Substitutions in a minibinder against a Brenneria DcrB-related protein

The binder, a 71-residue miniprotein, covered a surface of the DcrB-related protein from Brenneria formed by one side of a helix, the neighbouring strands and nearby loops. All structures and outcomes here are computed predictions, plausible but untested by experiment.

Target sequence: MSSSDPIRRFHEGRVTLPAGYVDRTVNVFAPNDDHAASINISRDTLQPTETLSAYIDRQVELLAQHLKGWRSDARQPVALGQTVQGECVPASYLRDGKRIWQQQAVFALTDGSVLVFTQSKNDRLSDADKALFQALLGSFIPADHQ

Starting binder sequence: GEEFDFYMPANAQRQIGRELLYDLEAAKSKEEAEEVKRMKEKFMETFSPEEKEEARGFMELFERVFREVTQ

In silico complex, binder last:
Amino acid sequence: MSSSDPIRRFHEGRVTLPAGYVDRTVNVFAPNDDHAASINISRDTLQPTETLSAYIDRQVELLAQHLKGWRSDARQPVALGQTVQGECVPASYLRDGKRIWQQQAVFALTDGSVLVFTQSKNDRLSDADKALFQALLGSFIPADHQ
Amino acid sequence: GEEFDFYMPANAQRQIGRELLYDLEAAKSKEEAEEVKRMKEKFMETFSPEEKEEARGFMELFERVFREVTQ
Repeated sequence: MSSSDPIRRFHEGRVTLPAGYVDRTVNVFAPNDDHAASINISRDTLQPTETLSAYIDRQVELLAQHLKGWRSDARQPVALGQTVQGECVPASYLRDGKRIWQQQAVFALTDGSVLVFTQSKNDRLSDADKALFQALLGSFIPADHQ
Repeated sequence: GEEFDFYMPANAQRQIGRELLYDLEAAKSKEEAEEVKRMKEKFMETFSPEEKEEARGFMELFERVFREVTQ
């Protein structure tokens, strides 16, 4: 049995994935208040030799081409925890005639994995929404620092 | 909108796929549903053959919803 079998960690513990299985985890944090923004964490992988900036270009190009009414603002530098630097893309688009507002903070880890934190709601993101998002990003502690 | 469970190889593909399914469910006529289907087909043209195989579950889900809204 190989010691390199992929270990997948959860809040409650960890497992070794069987051969032929992939981890498709998305964390969804639903607000108690229907006026508050939802937050999710999704995962991706950089292509070989792809920079974070190139990854974001590629993703935004697809979103702009295929989401109705897509608009995005200038990227802003952001941090995840103390040590990981990334970029935040503020954007909005139309769903069933209503505008969805979001920001996506994107981080590449040293192993080439990508974390995408998305905050979204059916209204402009307030200063309070943005402060909550920044606090959540700032609270990140890498698994190897436990 | 209903939560949809499917896999896509990339994050933007997952977001676009979800929005296509929302649009499909919101269609008010067969003509609107056919337009969403054309948009889905154009989107799938951006996929590599390997990505299309990985997105098989999305394509099956889309077809099931399409039949439900157009029957």

Each design was made by substituting binder residues in the best design so far and was compared with it, beginning with the starting sequence.

1. With Ala10Leu/Arg14Leu/Glu19Phe, the modelled interface deteriorated sharply. In the binder's first helix, Glu19 had formed a hydrogen bond to target Tyr93 and a salt bridge to target Arg95, while Arg14 had bonded to the backbone of target Arg43. Hydrophobic replacements can make none of these bonds, but the variant could not be placed reliably, leaving the cause uncertain.

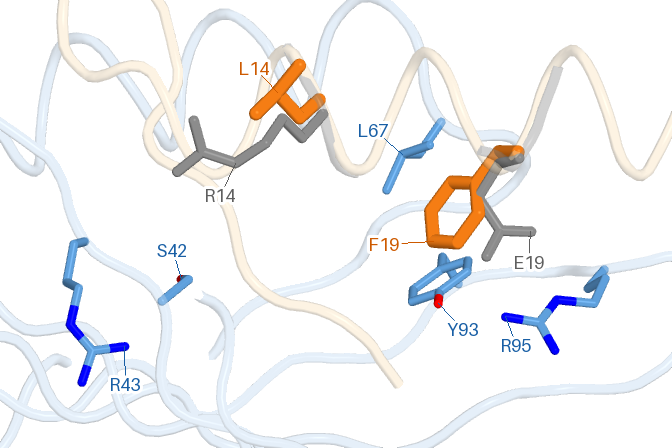
Glu19Phe and Arg14Leu laid onto the earlier pose near target Arg43, Tyr93 and Arg95, with old side chains gray, new ones orange and target residues blue. Each close-up shows one of several predicted models, with close polar atoms joined by dashes; the text goes by what most predictions agree on, which may be fewer bonds.

2. Glu19Phe/Asp23Leu/Ala26Tyr caused a large deterioration, with no dependable binding position. Binder Glu19 and Asp23, a helical turn apart, had paired with target Arg95 and Lys68. Removing both acids plausibly left those positive charges without partners.

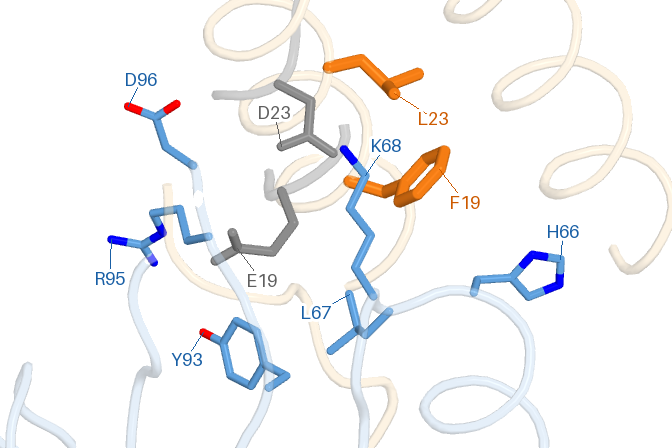
Glu19Phe and Asp23Leu laid onto the earlier pose near target Lys68, Tyr93 and Arg95.

3. On substituting Gln15Lys in the first helix, the modelled interface deteriorated. Glutamine had lain against target Leu63 and Leu67 and hydrogen-bonded to target Gln102 and Gln104. Lysine kept most of this and reached target Tyr93, but lost the Gln104 bond. A neutral amide, able to both donate and accept hydrogen bonds, probably suited this partly hydrophobic site better.

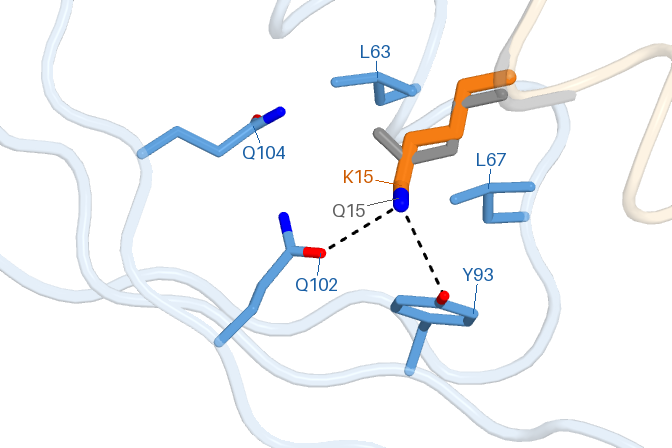
Gln15Lys with target Leu63, Leu67, Tyr93, Gln102 and Gln104.

4. Ala10His/Ile16Tyr/Tyr22Gln made the modelled interface deteriorate severely, and no trustworthy pose emerged. Binder Ile16 had nestled among target Leu62, Leu63, His66 and Leu67, where tyrosine may have been too large. Binder Tyr22 also gave up the ring that had rested on target Arg95.

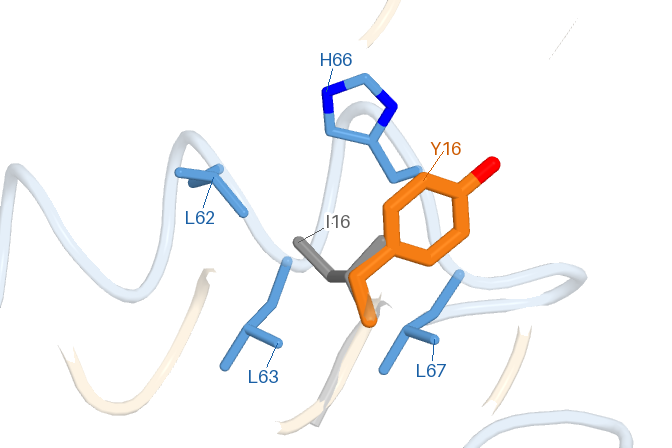
Ile16Tyr with target Leu62, Leu63, His66 and Leu67.

5. With Ala10Ser, the modelled interface improved. Both side chains, in the loop before the first helix, only grazed target Asp44 and Gln59, so the contacts did not explain the gain. Serine often stabilizes the start of a helix and may have done so here. This became the best design so far.

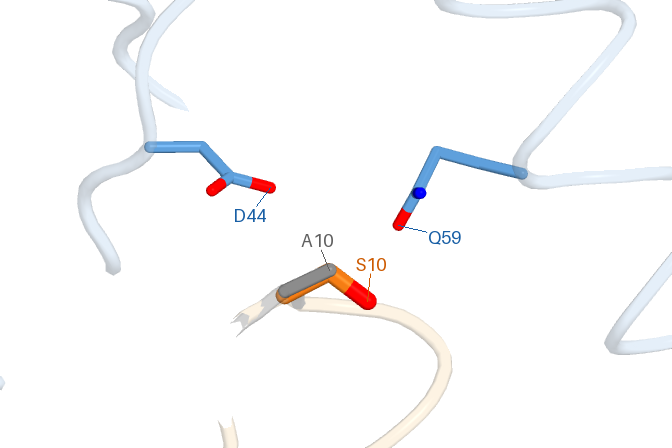
Ala10Ser beside target Asp44 and Gln59.

6. Lys42Arg, in the second helix, left the modelled interface essentially unchanged. Both long, positive side chains merely brushed target His66, and the substitution was not kept.

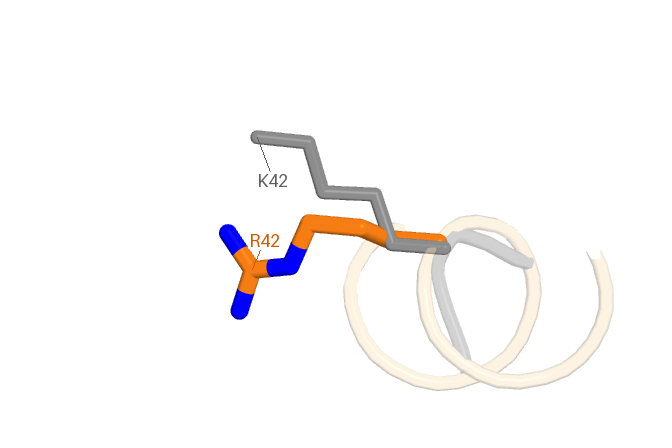
Lys42Arg, with no target residue near enough to be drawn.

7. After Tyr7Trp, the modelled interface held steady. Either aromatic ring in this binder loop lay against target Arg24. A hydrogen bond appeared between binder Ser10 and target Gln59 without evident benefit, and Tyr7 was retained.

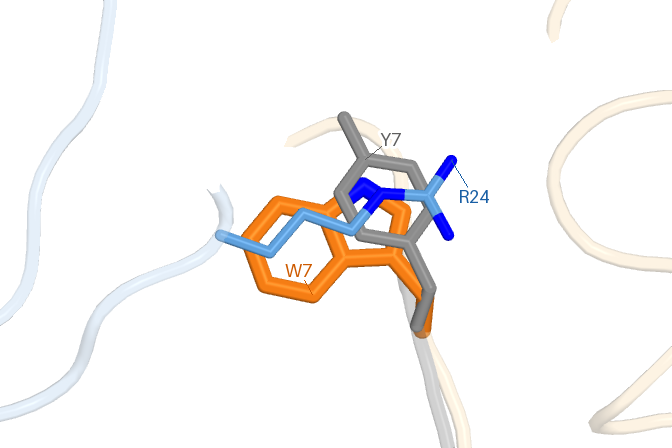
Tyr7Trp against target Arg24.

8. Glu2Gln/Ser10Lys/Glu19Gln brought a steep deterioration. Binder position 2 stayed clear of the target, but Lys10 put a positive charge near target Arg58. Binder Gln19 lost both the salt bridge to target Arg95 and the bond to target Tyr93, and binder Asp23 parted from target Lys68. Poorer charge matching was a likely cause.

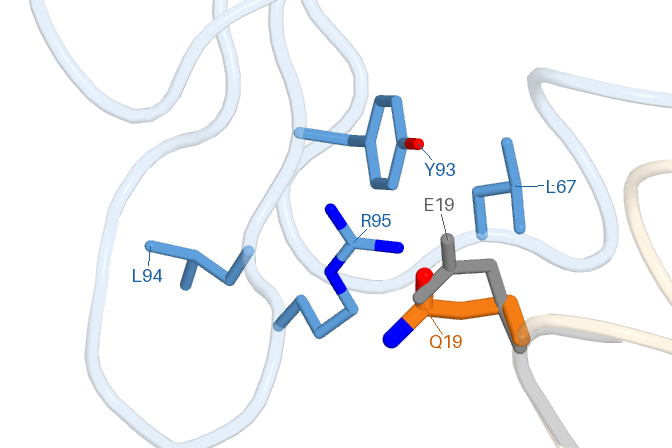
Glu19Gln with target Leu67, Tyr93 and Arg95.

9. The modelled interface deteriorated greatly with Ala12Ile/Glu19Ser/Phe43Trp, which yielded no reliable pose. Binder Ala12 had sat against target Gln59, Leu62 and Leu63, its backbone bonded to Gln59, so a branched side chain may have crowded the site. Serine was probably too short to replace binder Glu19, and tryptophan added bulk beside target His66.

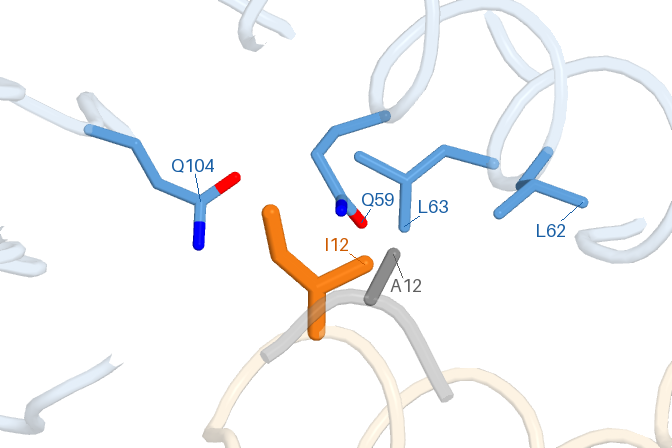
Ala12Ile with target Gln59, Leu62, Leu63 and Gln104.

10. Under Arg14Leu/Ala26Gln/Lys42Tyr, the modelled interface deteriorated. Binder Leu14 lost the bond to the backbone of target Arg43, and binder Gln26 lost alanine's contact with target Asp96. Binder Tyr42 settled against target His66 and binder Tyr7 bonded to target Arg24, but these gains apparently did not compensate.

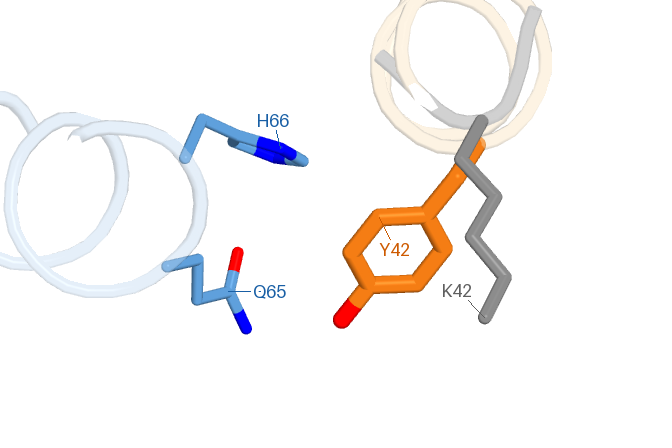
Lys42Tyr near target Gln65 and His66.

11. Tyr7Pro/Asn11Ser/Phe43Asp led to a major deterioration. At the start of the first helix, Ser11 preserved asparagine's hydrogen bonds to target Ser42 and Asp44 but no longer reached target Val116. Binder Pro7 still touched target Arg24, and binder Asp43 hydrogen-bonded to target His66. The loss of nonpolar surface, including two aromatic rings, may have outweighed that new bond.

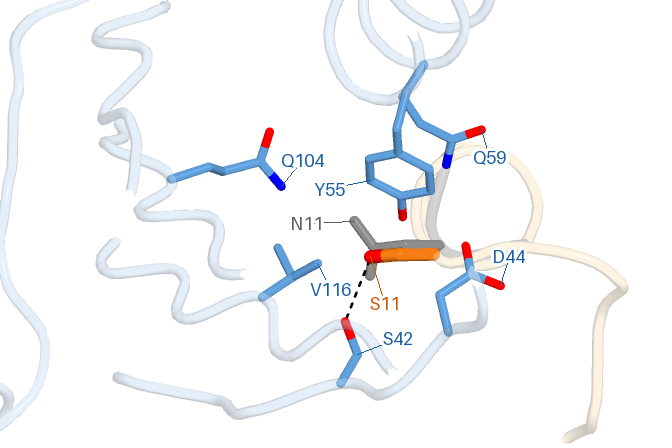
Asn11Ser with target Ser42, Asp44 and Val116.

12. With Glu2Met/Glu19Asp/Phe43Lys, the modelled interface deteriorated substantially. Binder Asp19 kept the salt bridge to target Arg95 but, being shorter than glutamate, lost target Tyr93, suggesting that reach mattered as well as charge. Binder Lys43 bonded to the backbone of target His66, binder Ile16 slipped off target Leu63, and Met2 made no lasting contact.

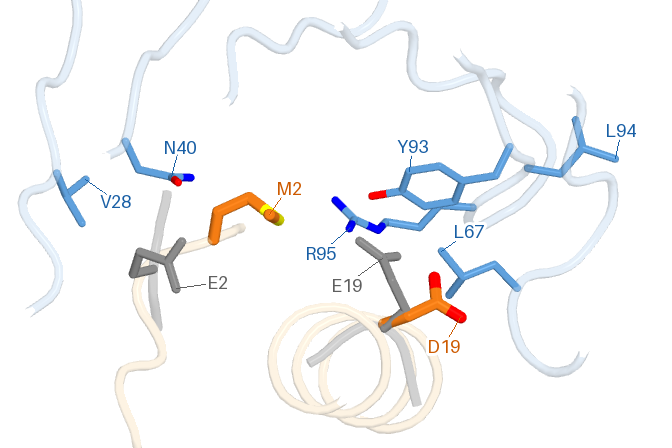
Glu19Asp and Glu2Met, with target residues including Leu67, Tyr93 and Arg95.

13. A large deterioration followed Arg14Leu/Gln15Arg/Arg18Tyr. Binder Arg15 kept the bonds to target Gln102 and Gln104 but exchanged target Leu67 for Tyr93, while binder Leu14 and Tyr18 hardly met the target. Binder Ile16 also lost target Leu67, and contacts around binder Tyr7 and Asn11 rearranged. The bulky arginine may have displaced the helix, though its effect was not isolated.

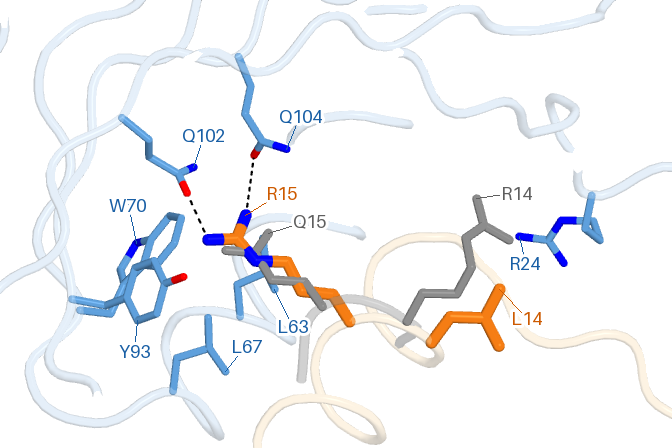
Gln15Arg and Arg14Leu, with target Arg24, Leu63, Leu67, Gln102 and Gln104.

14. With Asn11Pro/Arg14Tyr/Met39Arg, the modelled interface improved. Binder Pro11 gave up asparagine's hydrogen bonds and fitted against target Ser42, Asp44 and Val116; its rigid ring is well suited to a helix's first turn. Binder Tyr14 made no lasting contact, so the bond from position 14 to target Arg43 was evidently dispensable. Binder Arg39 lay along target Lys68 despite their like charges, and binder Arg18 gained a bond to target Tyr93. No single substitution could be credited, and all three passed into the best design so far.

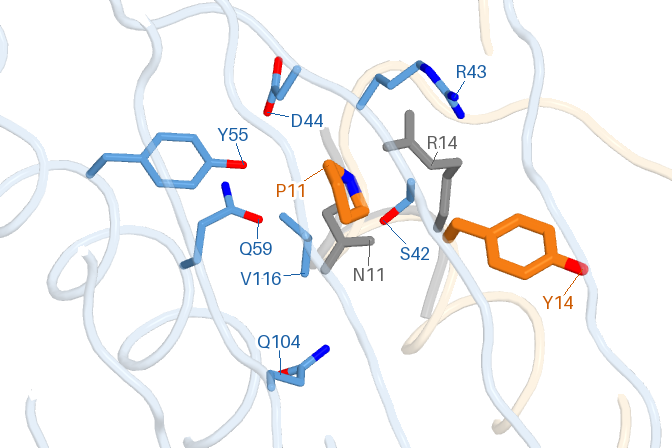
Asn11Pro and Arg14Tyr with target Ser42, Arg43, Asp44 and Val116.

15. Gly1Met/Pro11Glu/Tyr22Arg made the modelled interface deteriorate markedly. Binder Glu11 hydrogen-bonded to target Ser42 but lost contact with target Asp44, a fellow acid. Binder Arg22 set a positive charge against target Arg95, where a ring had been, and Met1 stayed off the target. Either charge mismatch could have contributed.

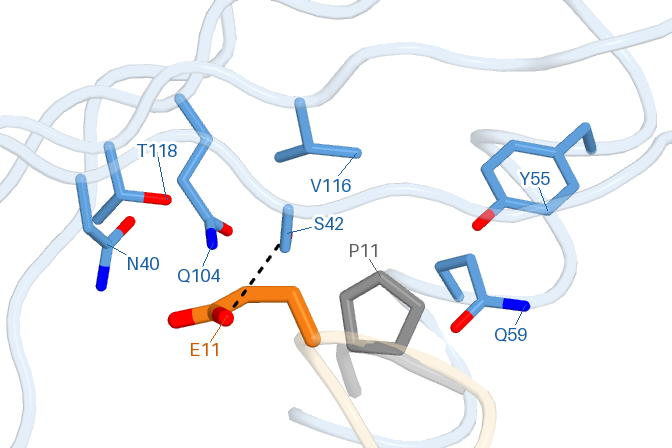
Pro11Glu with target Ser42, Gln104 and Val116.

16. With Glu19Leu/Lys42Leu/Phe43Met, the deterioration was large. Binder Leu19 touched target Leu67, Tyr93 and Arg95 but could offer neither a hydrogen bond nor a salt bridge, and binder Arg18 also lost its bond to Tyr93. Contacts at binder positions 42 and 43 changed little, suggesting that filling the space at position 19 was not enough.

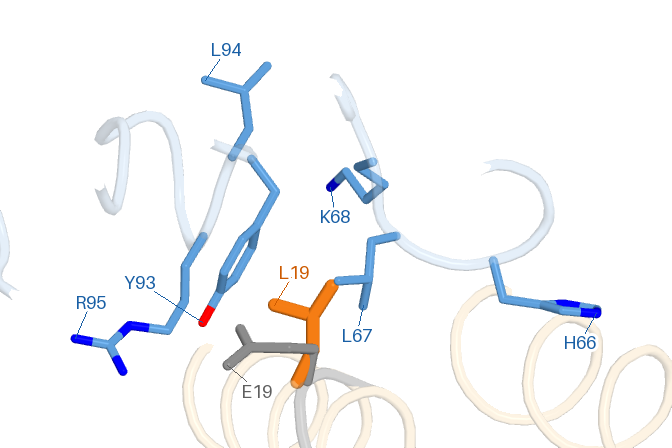
Glu19Leu with target Leu67, Tyr93 and Arg95.

17. The modelled interface deteriorated sharply with Glu19Asp/Arg39Lys/Phe43Gln. This time binder Asp19 bonded to neither target Tyr93 nor target Arg95. Binder Lys39 and Asp23 both lost touch with target Lys68, while binder Gln43 stayed against target His66. The thinning of this polar network probably contributed.

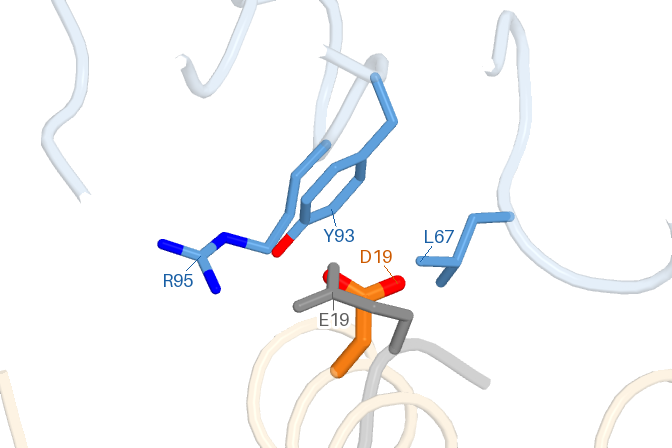
Glu19Asp with target Leu67, Tyr93 and Arg95.

18. With Phe43His, in the second helix, the modelled interface deteriorated. Histidine still lay against target His66, but its smaller, more polar ring was presumably a poorer partner than phenylalanine. Elsewhere, binder Ala12 regained target Leu62, while binder Arg18 lost its bond to target Tyr93 and binder Ala26 left target Asp96.

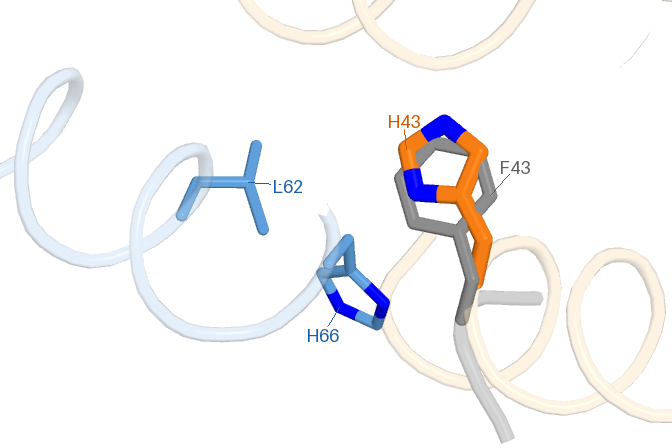
Phe43His with target Leu62 and His66.

The best design overall was design 14, carrying Ala10Ser/Asn11Pro/Arg14Tyr/Met39Arg. Its modelled interface was confidently placed and greatly improved over the start.

Final binder sequence: GEEFDFYMPSPAQYQIGRELLYDLEAAKSKEEAEEVKRRKEKFMETFSPEEKEEARGFMELFERVFREVTQ

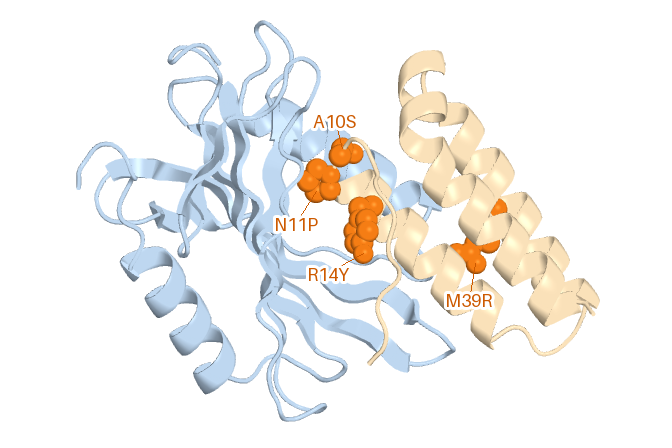
The final complex, with the target pale blue, the binder pale orange and side chains that differ from the start as orange spheres.

The predictions favored a binder whose first helix carried most of the interface, with small Ala12 and aliphatic Ile16 against the target's leucine-rich helix and neutral Gln15 reaching target Gln102 and Gln104. Binder Glu19 had both the length and the charge to engage target Tyr93 and Arg95; every design replacing it deteriorated greatly, though always alongside other substitutions. Binder Asp23 supplied a second acid for target Lys68.

Around this core, the models favored aromatic rings at binder positions 7, 22 and 43, against target Arg24, Arg95 and His66, respectively. They also favored serine at binder position 10 and, as part of a combination, proline at 11. Lysine at 15 and histidine at 43 were each unfavorable alone. On the weaker evidence of combined substitutions, the predictions argued against added bulk at binder positions 12 and 16, positive charge at 10 and 22, and any shortening or neutralizing of Glu19.